# Shaping a nanobody against lumazine synthase

The target is 6,7-dimethyl-8-ribityllumazine synthase from Legionellales.

Target sequence: MSNQNSVLVISSAYYATLAKKHLQQCEQFLQHSGLTYDIEHVKAGAYELPAVLLQFEKHRPYRGYLLLGLVLEGSTDHYQFIWQHLKECFIQFTLQGKFFGNAIVTASTHALLTERVEQGHRAKEAVEALNYLLNLNAKIKL

Starting nanobody, numbered sequentially along the chain: DVQLQASGGGSVQAGGSLRLSCVASQNVDSFKQLGWYRQVPGSQRERVALIQGEKLHYAGSVEGRFTISRDNAKNSIYLQMNNLKPEDSAVYYCRAQSSSQYWGQGTQVTVSS

A model of the two together, with the target as the first chain:
Amino acid sequence: MSNQNSVLVISSAYYATLAKKHLQQCEQFLQHSGLTYDIEHVKAGAYELPAVLLQFEKHRPYRGYLLLGLVLEGSTDHYQFIWQHLKECFIQFTLQGKFFGNAIVTASTHALLTERVEQGHRAKEAVEALNYLLNLNAKIKL
Amino acid sequence: DVQLQASGGGSVQAGGSLRLSCVASQNVDSFKQLGWYRQVPGSQRERVALIQGEKLHYAGSVEGRFTISRDNAKNSIYLQMNNLKPEDSAVYYCRAQSSSQYWGQGTQVTVSS
């Protein structure tokens, strides 16, 4: 039996009210999947999420990670800069065998961002994908 | 906003029992997770027992000896600890979590051989 929860939720605080709703939905899907979890609240945006993950990997690793962020598509260059950084980090995490779910929601407007968060599709898909990866890993190791 | 008050720690000889209590300032059924953790100096805080939904989770070292429970009417979480061993000596913290997490102040458990 583990003496640590299986998943660390790393939650960016930007757009605080909406971020809280997004986190609550992710928690709901985690509970439904039977995944035990802790939450790390990050006082930064989505750009910093990979760095937080790596700090935990070094000092207190989890079986898996769920990355929560909300990103408005402002100027094209700024948005694409953030996503190119995240993409590179996610590729490296995959190649290093890390298990994570991408629960970052993007939208062109605050109204669309709110709608996507309320629909909960990103949260559901991210948790289900992470759960699949963790179960597959456990199954293969038997 | 949420206050958790832990109590029930103390000194006991090996093989003995203790019951820890944790009183919350609001209904405990409003949280997605309720749990007990413990920490010895120089180590990270470790999960001892957890209620998540209708499922109970225990650390392997305490399974069969410890029982987590709650009383929604008293806004309380309990840890019944039986057949205590010296390695169970630690500060025990209760925890309640939904989007935010809240910790009790801790209660010391000391088990002598």

Every structure and binding effect described here is computed, not measured.

## Variant 1: Q33E

With Q33E in CDR1, computed binding goes down sharply. The binder's Gln33 rests against target Tyr37 and hydrogen-bonds to its backbone, whereas the variant has no reliable predicted placement. Glutamate keeps the shape but adds a charge and loses the amide NH2, so the site may need a neutral hydrogen-bond donor.

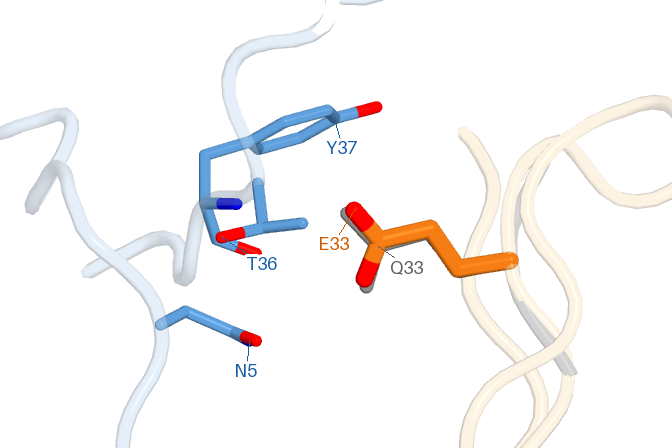
Q33E overlaid on the parent's pose near target Asn5, Thr36 and Tyr37, with the old side chain gray, the new one orange and target residues blue. These views use one predicted model apiece and draw its polar contacts as dashes; some don't hold up in repeat predictions, and the text doesn't count them.

## Variant 2: G53R

G53R in CDR2 leaves computed binding about level. Glycine only grazes target Gln31, while arginine lies against it and hydrogen-bonds to target His32. The binder's Gln97 also gains a bond to the target's Tyr37 backbone. The cost of ordering a flexible arginine may offset these gains, and the parent sequence stays unchanged.

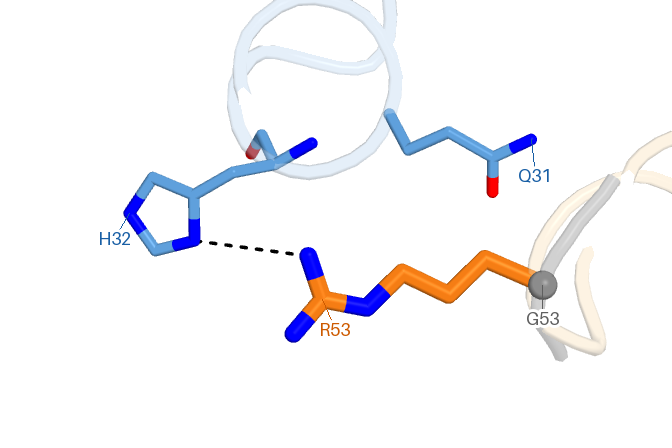
G53R beside target Gln31 and His32.

## Variant 3: R95H, S98N, S99T

Combining R95H, S98N and S99T in CDR3 sends computed binding far down, with no convincing complex. In the parent sequence, Arg95 forms a salt bridge with target Asp38, Ser98 brushes target Glu27 and Ile39, and Ser99 hydrogen-bonds to target Glu27 and His41. Histidine, shorter and mostly neutral, probably cannot sustain the bridge, though its effect is not isolated.

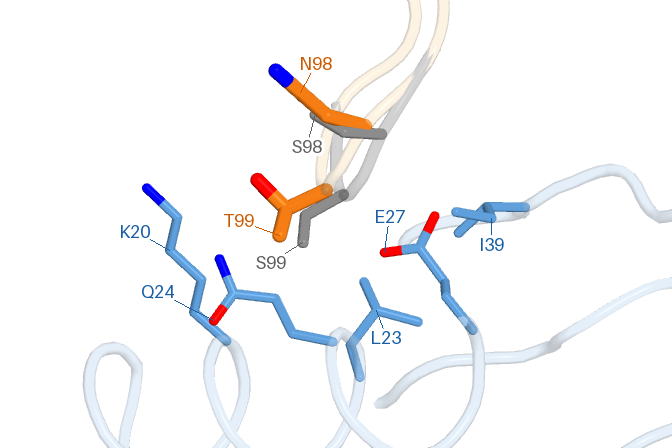
S99T and S98N on the parent's pose, near target Leu23, Glu27 and Ile39.

## Variant 4: Q33E, S99T, S100T

When Q33E joins S99T and S100T, computed binding falls steeply. No dependable pose shows what becomes of the binder's Ser99 hydrogen bonds or Ser100's faint contact with target His41. Q33E alone is enough to cause a large drop, so this says little about either threonine.

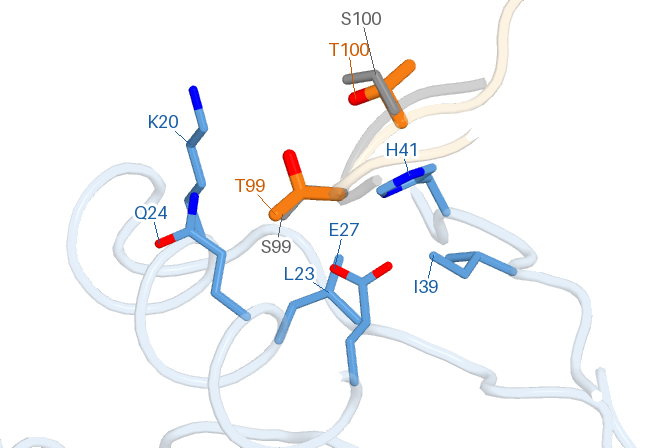
S99T and S100T on the parent's pose, near target Leu23, Glu27 and His41.

## Variant 5: Q101D

The CDR3 mutation Q101D takes computed binding a long way down and leaves the docking uncertain. The binder's Gln101 has no lasting contact with the target, so contacts do not explain the loss. An effect on the loop's shape is one possibility.

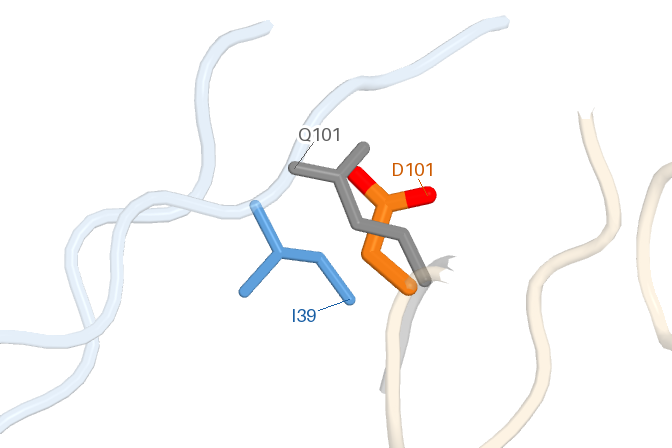
Q101D on the parent's pose, with target Ile39.

## Variant 6: S100E

With S100E in CDR3, computed binding goes up. Serine hardly reaches target His41, but the longer glutamate packs against it. That added contact plausibly outweighs the loss of a hydrogen bond between the binder's framework Tyr37 and target Asn5. S100E enters the parent sequence.

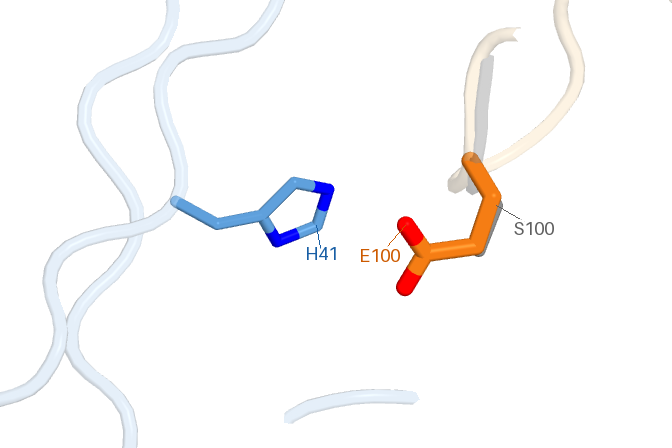
S100E beside target His41.

## Variant 7: Q97M, S98K, S99T

Together, Q97M, S98K and S99T push computed binding up. In the current parent sequence, Gln97 bonds to the target's Tyr37 backbone and leans on its Ile39. Methionine gives up the bond but packs against both residues, a plausible fit for a flexible, nonpolar side chain.

The binder's Lys98 stays marginal, and Thr99 keeps serine's contact with target Leu23 and bonds to Glu27 and His41, apart from a backbone bond to Glu27. Elsewhere, binder Gln52 gains packing on target Gln31, while Gln33 loses its packing on target Tyr37. No mutation can take sole credit, and all three carry forward.

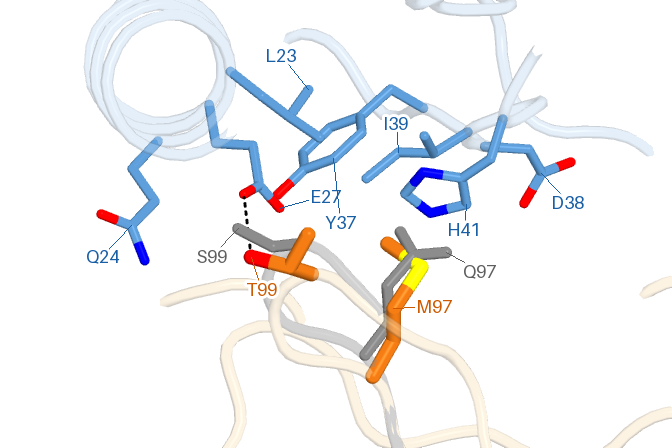
S99T and Q97M among target Leu23, Glu27, Tyr37, Ile39 and His41.

## Variant 8: Q52G, Y58L, M97L

Q52G, Y58L and M97L bring computed binding down heavily, leaving no trustworthy pose. The binder's Gln52, in CDR2, touches target Gln31, Thr36 and Tyr37 and bonds to the Leu35 backbone, and glycine has no side chain to do this work. That seems the likeliest cause, but replacing binder Tyr58, which skims target Ser2, or Met97, over target Tyr37 and Ile39, may contribute.

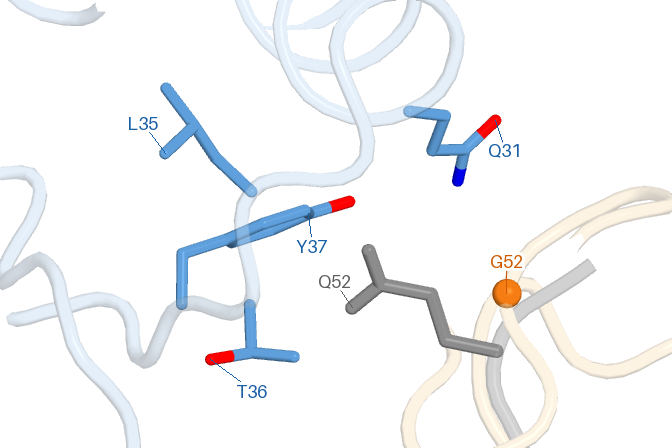
Q52G with target Gln31, Leu35, Thr36 and Tyr37.

## Variant 9: A59V, R95H, T99S

After A59V, R95H and T99S, computed binding is far lower and the binder's placement is unclear. Its Ala59 only brushes target Ser2 and Asn3, and serine at 99 already makes threonine's main contacts in earlier designs. Suspicion therefore falls on losing Arg95's salt bridge to target Asp38, without proof.

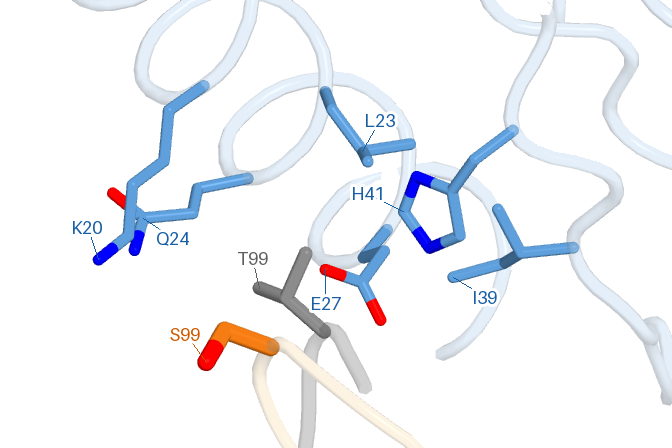
T99S on the parent's pose, near target Leu23, Glu27 and His41.

## Variant 10: Q33R, R95Y, E100A

This variant carries Q33R, R95Y and E100A, and computed binding plunges. The mutations replace the binder residues that bond to the target's Tyr37 backbone, pair with its Asp38 and lie against its His41, respectively. Tyrosine cannot supply arginine's charge, but with no credible complex, the damage cannot be apportioned.

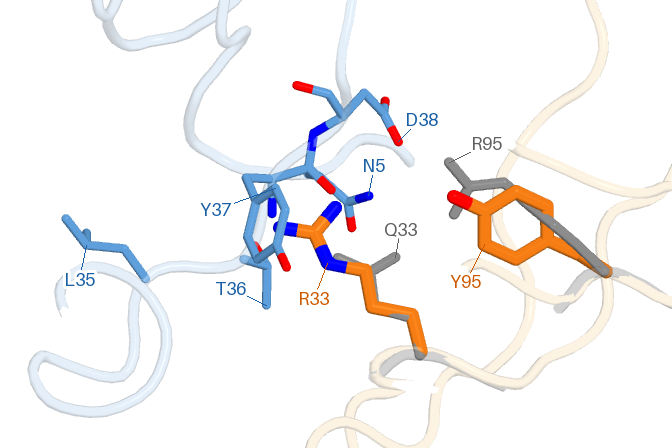
Q33R and R95Y on the parent's pose, near target Thr36, Tyr37 and Asp38.

## Variant 11: Q33H, A59Q, R95N

With Q33H, A59Q and R95N, computed binding goes far down and no clear pose emerges. Histidine may not reproduce binder Gln33's bond to the target's Tyr37 backbone, and short, neutral asparagine cannot form a salt bridge with target Asp38. Glutamine at 59 also adds bulk near the target's N-terminus. Any of these could matter.

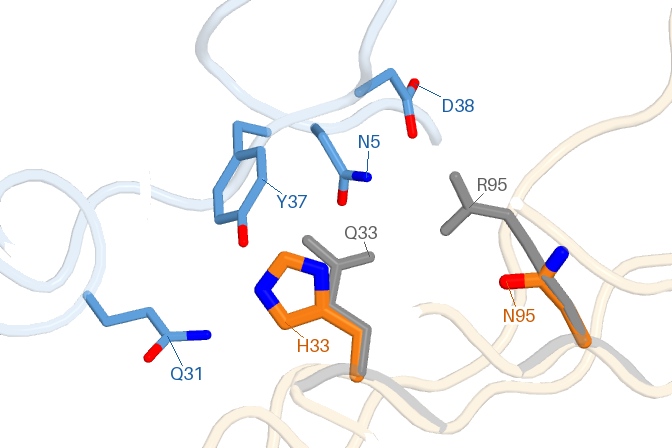
Q33H and R95N on the parent's pose, near target Tyr37 and Asp38.

## Variant 12: H57Y

H57Y in CDR2 lowers computed binding. Both histidine and tyrosine sit against target Thr36, so the contacts offer no clear explanation. The larger ring may simply fit less comfortably, and the parent sequence keeps histidine.

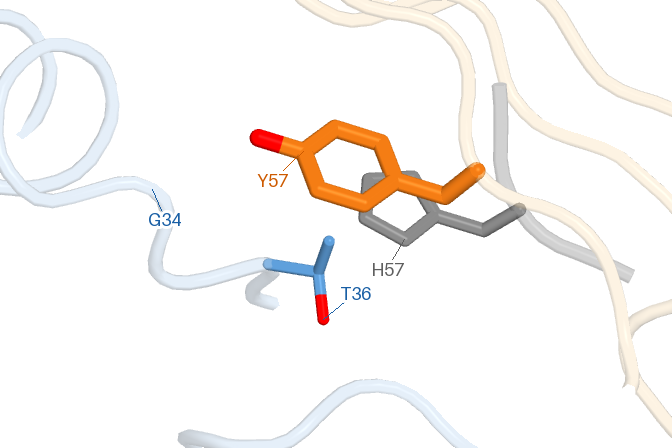
H57Y beside target Gly34 and Thr36.

## Variant 13: K32R, L50N, E100L

Introducing K32R, L50N and E100L drives computed binding sharply down, with no settled pose. In the parent sequence, Lys32 forms a salt bridge with target Glu27 and touches Gln31, Leu50 covers target Thr36, and Glu100 meets target His41. Arginine keeps the charge, while the other mutations swap polar and nonpolar character and may disturb packing, but none is tested alone.

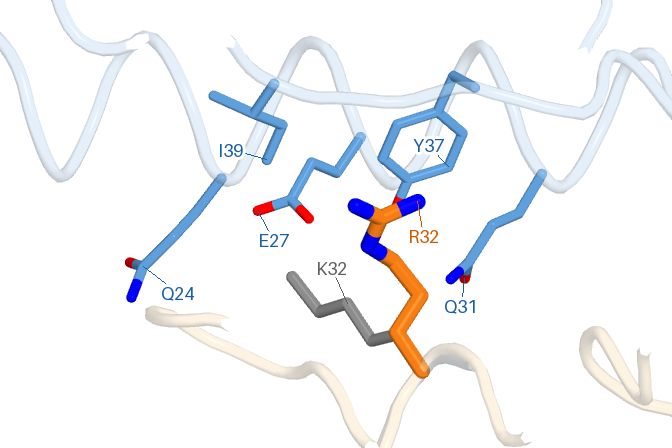
K32R on the parent's pose, near target Glu27, Gln31 and Tyr37.

## Variant 14: V28I, S30K, K32A

The CDR1 mutations V28I, S30K and K32A move computed binding up. Binder positions 28 and 30 make no persistent target contact before or after. Ala32 gives up lysine's salt bridge to target Glu27 and only grazes Gln31 and Tyr37.

Meanwhile, binder Thr99 gains a backbone hydrogen bond to target Glu27, and Ala59 settles against target Asn3. Removing the lysine may free Glu27 to engage CDR3, although the other mutations could help by shaping CDR1. All three join the parent sequence.

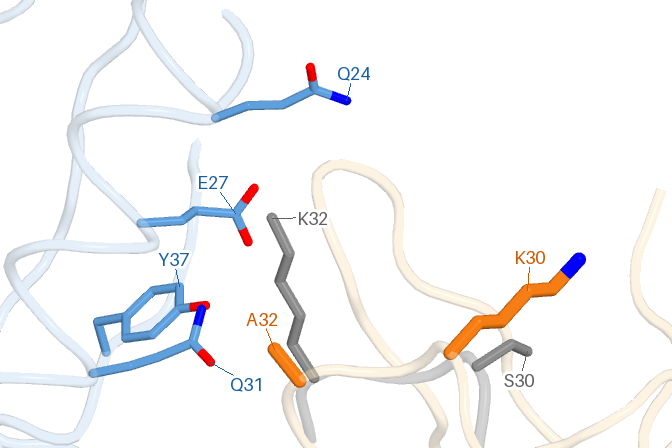
K32A and S30K with target Gln24, Glu27, Gln31 and Tyr37.

## Variant 15: T99P

With T99P in CDR3, computed binding goes down. Proline retains the contact with target Leu23 and the backbone bond to His41, and adds packing on His41, but the bonds to target Glu27 disappear. It has neither a hydroxyl nor a backbone NH to offer that carboxylate, which probably explains the decline.

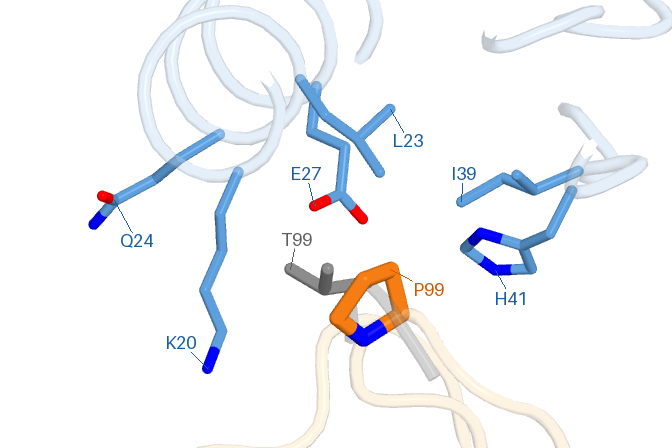
T99P among target Leu23, Glu27 and His41.

## Variant 16: Q33I

Q33I cuts computed binding severely, and the complex is no longer predicted reliably. Isoleucine's branched, nonpolar side chain cannot make glutamine's hydrogen bond to the target's Tyr37 backbone. Taken with Q33E, this suggests that the amide itself matters, beyond simply being uncharged.

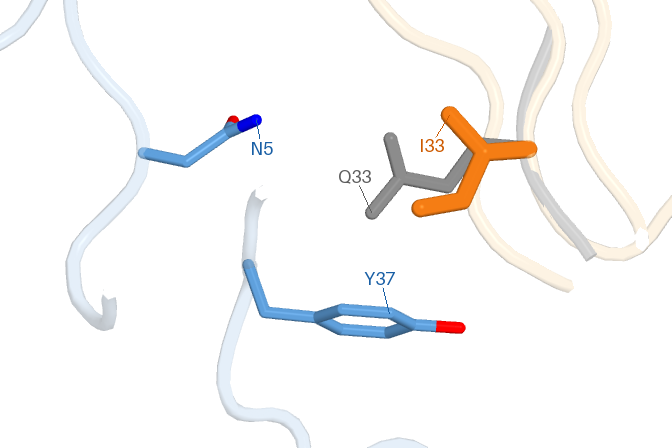
Q33I on the parent's pose, near target Asn5 and Tyr37.

## Variant 17: A32Y, A59V, E100D

A32Y, A59V and E100D together produce a large drop in computed binding and an uncertain pose. Bigger side chains may crowd the spots where binder Ala32 skims target Gln31 and Tyr37 and Ala59 meets target Asn3. Binder Glu100 by now only brushes target His41, though shortening it could also contribute.

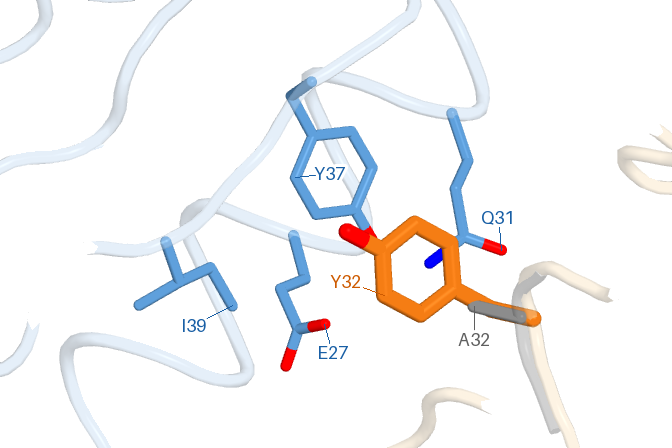
A32Y on the parent's pose, near target Glu27, Gln31 and Tyr37.

## Variant 18: Y58S, A59S, R95Q

With Y58S, A59S and R95Q, computed binding goes down steeply and no convincing arrangement remains. The serines alter the binder's light touch on target Ser2 and its packing on Asn3, while glutamine removes the charge facing target Asp38. Losing that salt bridge is a plausible cause, again mixed with other changes.

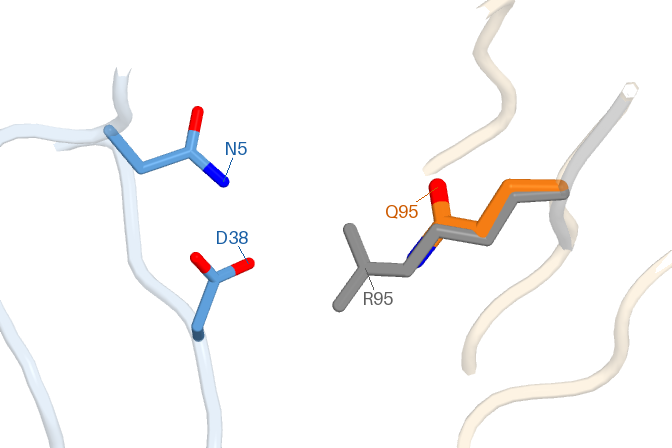
R95Q on the parent's pose, near target Asn5 and Asp38.

## The resulting design

The best design is variant 14: DVQLQASGGGSVQAGGSLRLSCVASQNIDKFAQLGWYRQVPGSQRERVALIQGEKLHYAGSVEGRFTISRDNAKNSIYLQMNNLKPEDSAVYYCRAMKTEQYWGQGTQVTVSS

It carries V28I, S30K, K32A, Q97M, S98K, S99T and S100E. Its computed binding is far above the starting nanobody's, and its interface is predicted with confidence.

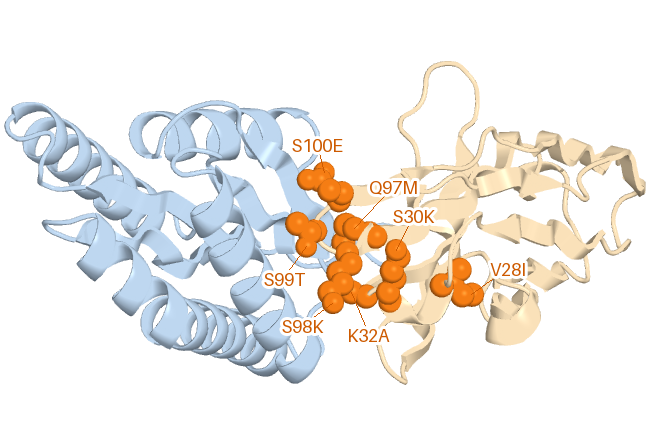
The whole final complex, with the target pale blue, the binder pale orange and side chains that differ from the start as orange spheres.

## What this target wants from a binder

The predictions favor a binder that engages the target from Leu35 to His41. They prefer glutamine at binder position 33, bonding to the target's Tyr37 backbone. They also appear to favor Gln52, bonding to the target's Leu35 backbone, and Arg95, paired with target Asp38, although those two are only ever changed alongside other residues. Binder Leu50 and His57 cover target Thr36.

In CDR3, the favored combination has nonpolar Met97 over target Tyr37 and Ile39, and a small hydroxyl-bearing residue at 99 that bonds to target Glu27. Glutamate is preferred to serine at 100, though its contact with target His41 ends up faint. Binder framework residues 44 to 47, never mutated here, add hydrogen bonds to the target's Arg60 and N-terminal residues. Alanine serves at binder positions 32 and 59, and a salt bridge from 32 appears dispensable.

The predictions argue against glutamate or isoleucine at binder position 33, tyrosine at 57, proline at 99 and aspartate at 101, and against combinations that remove Gln52 or the positive charge at 95.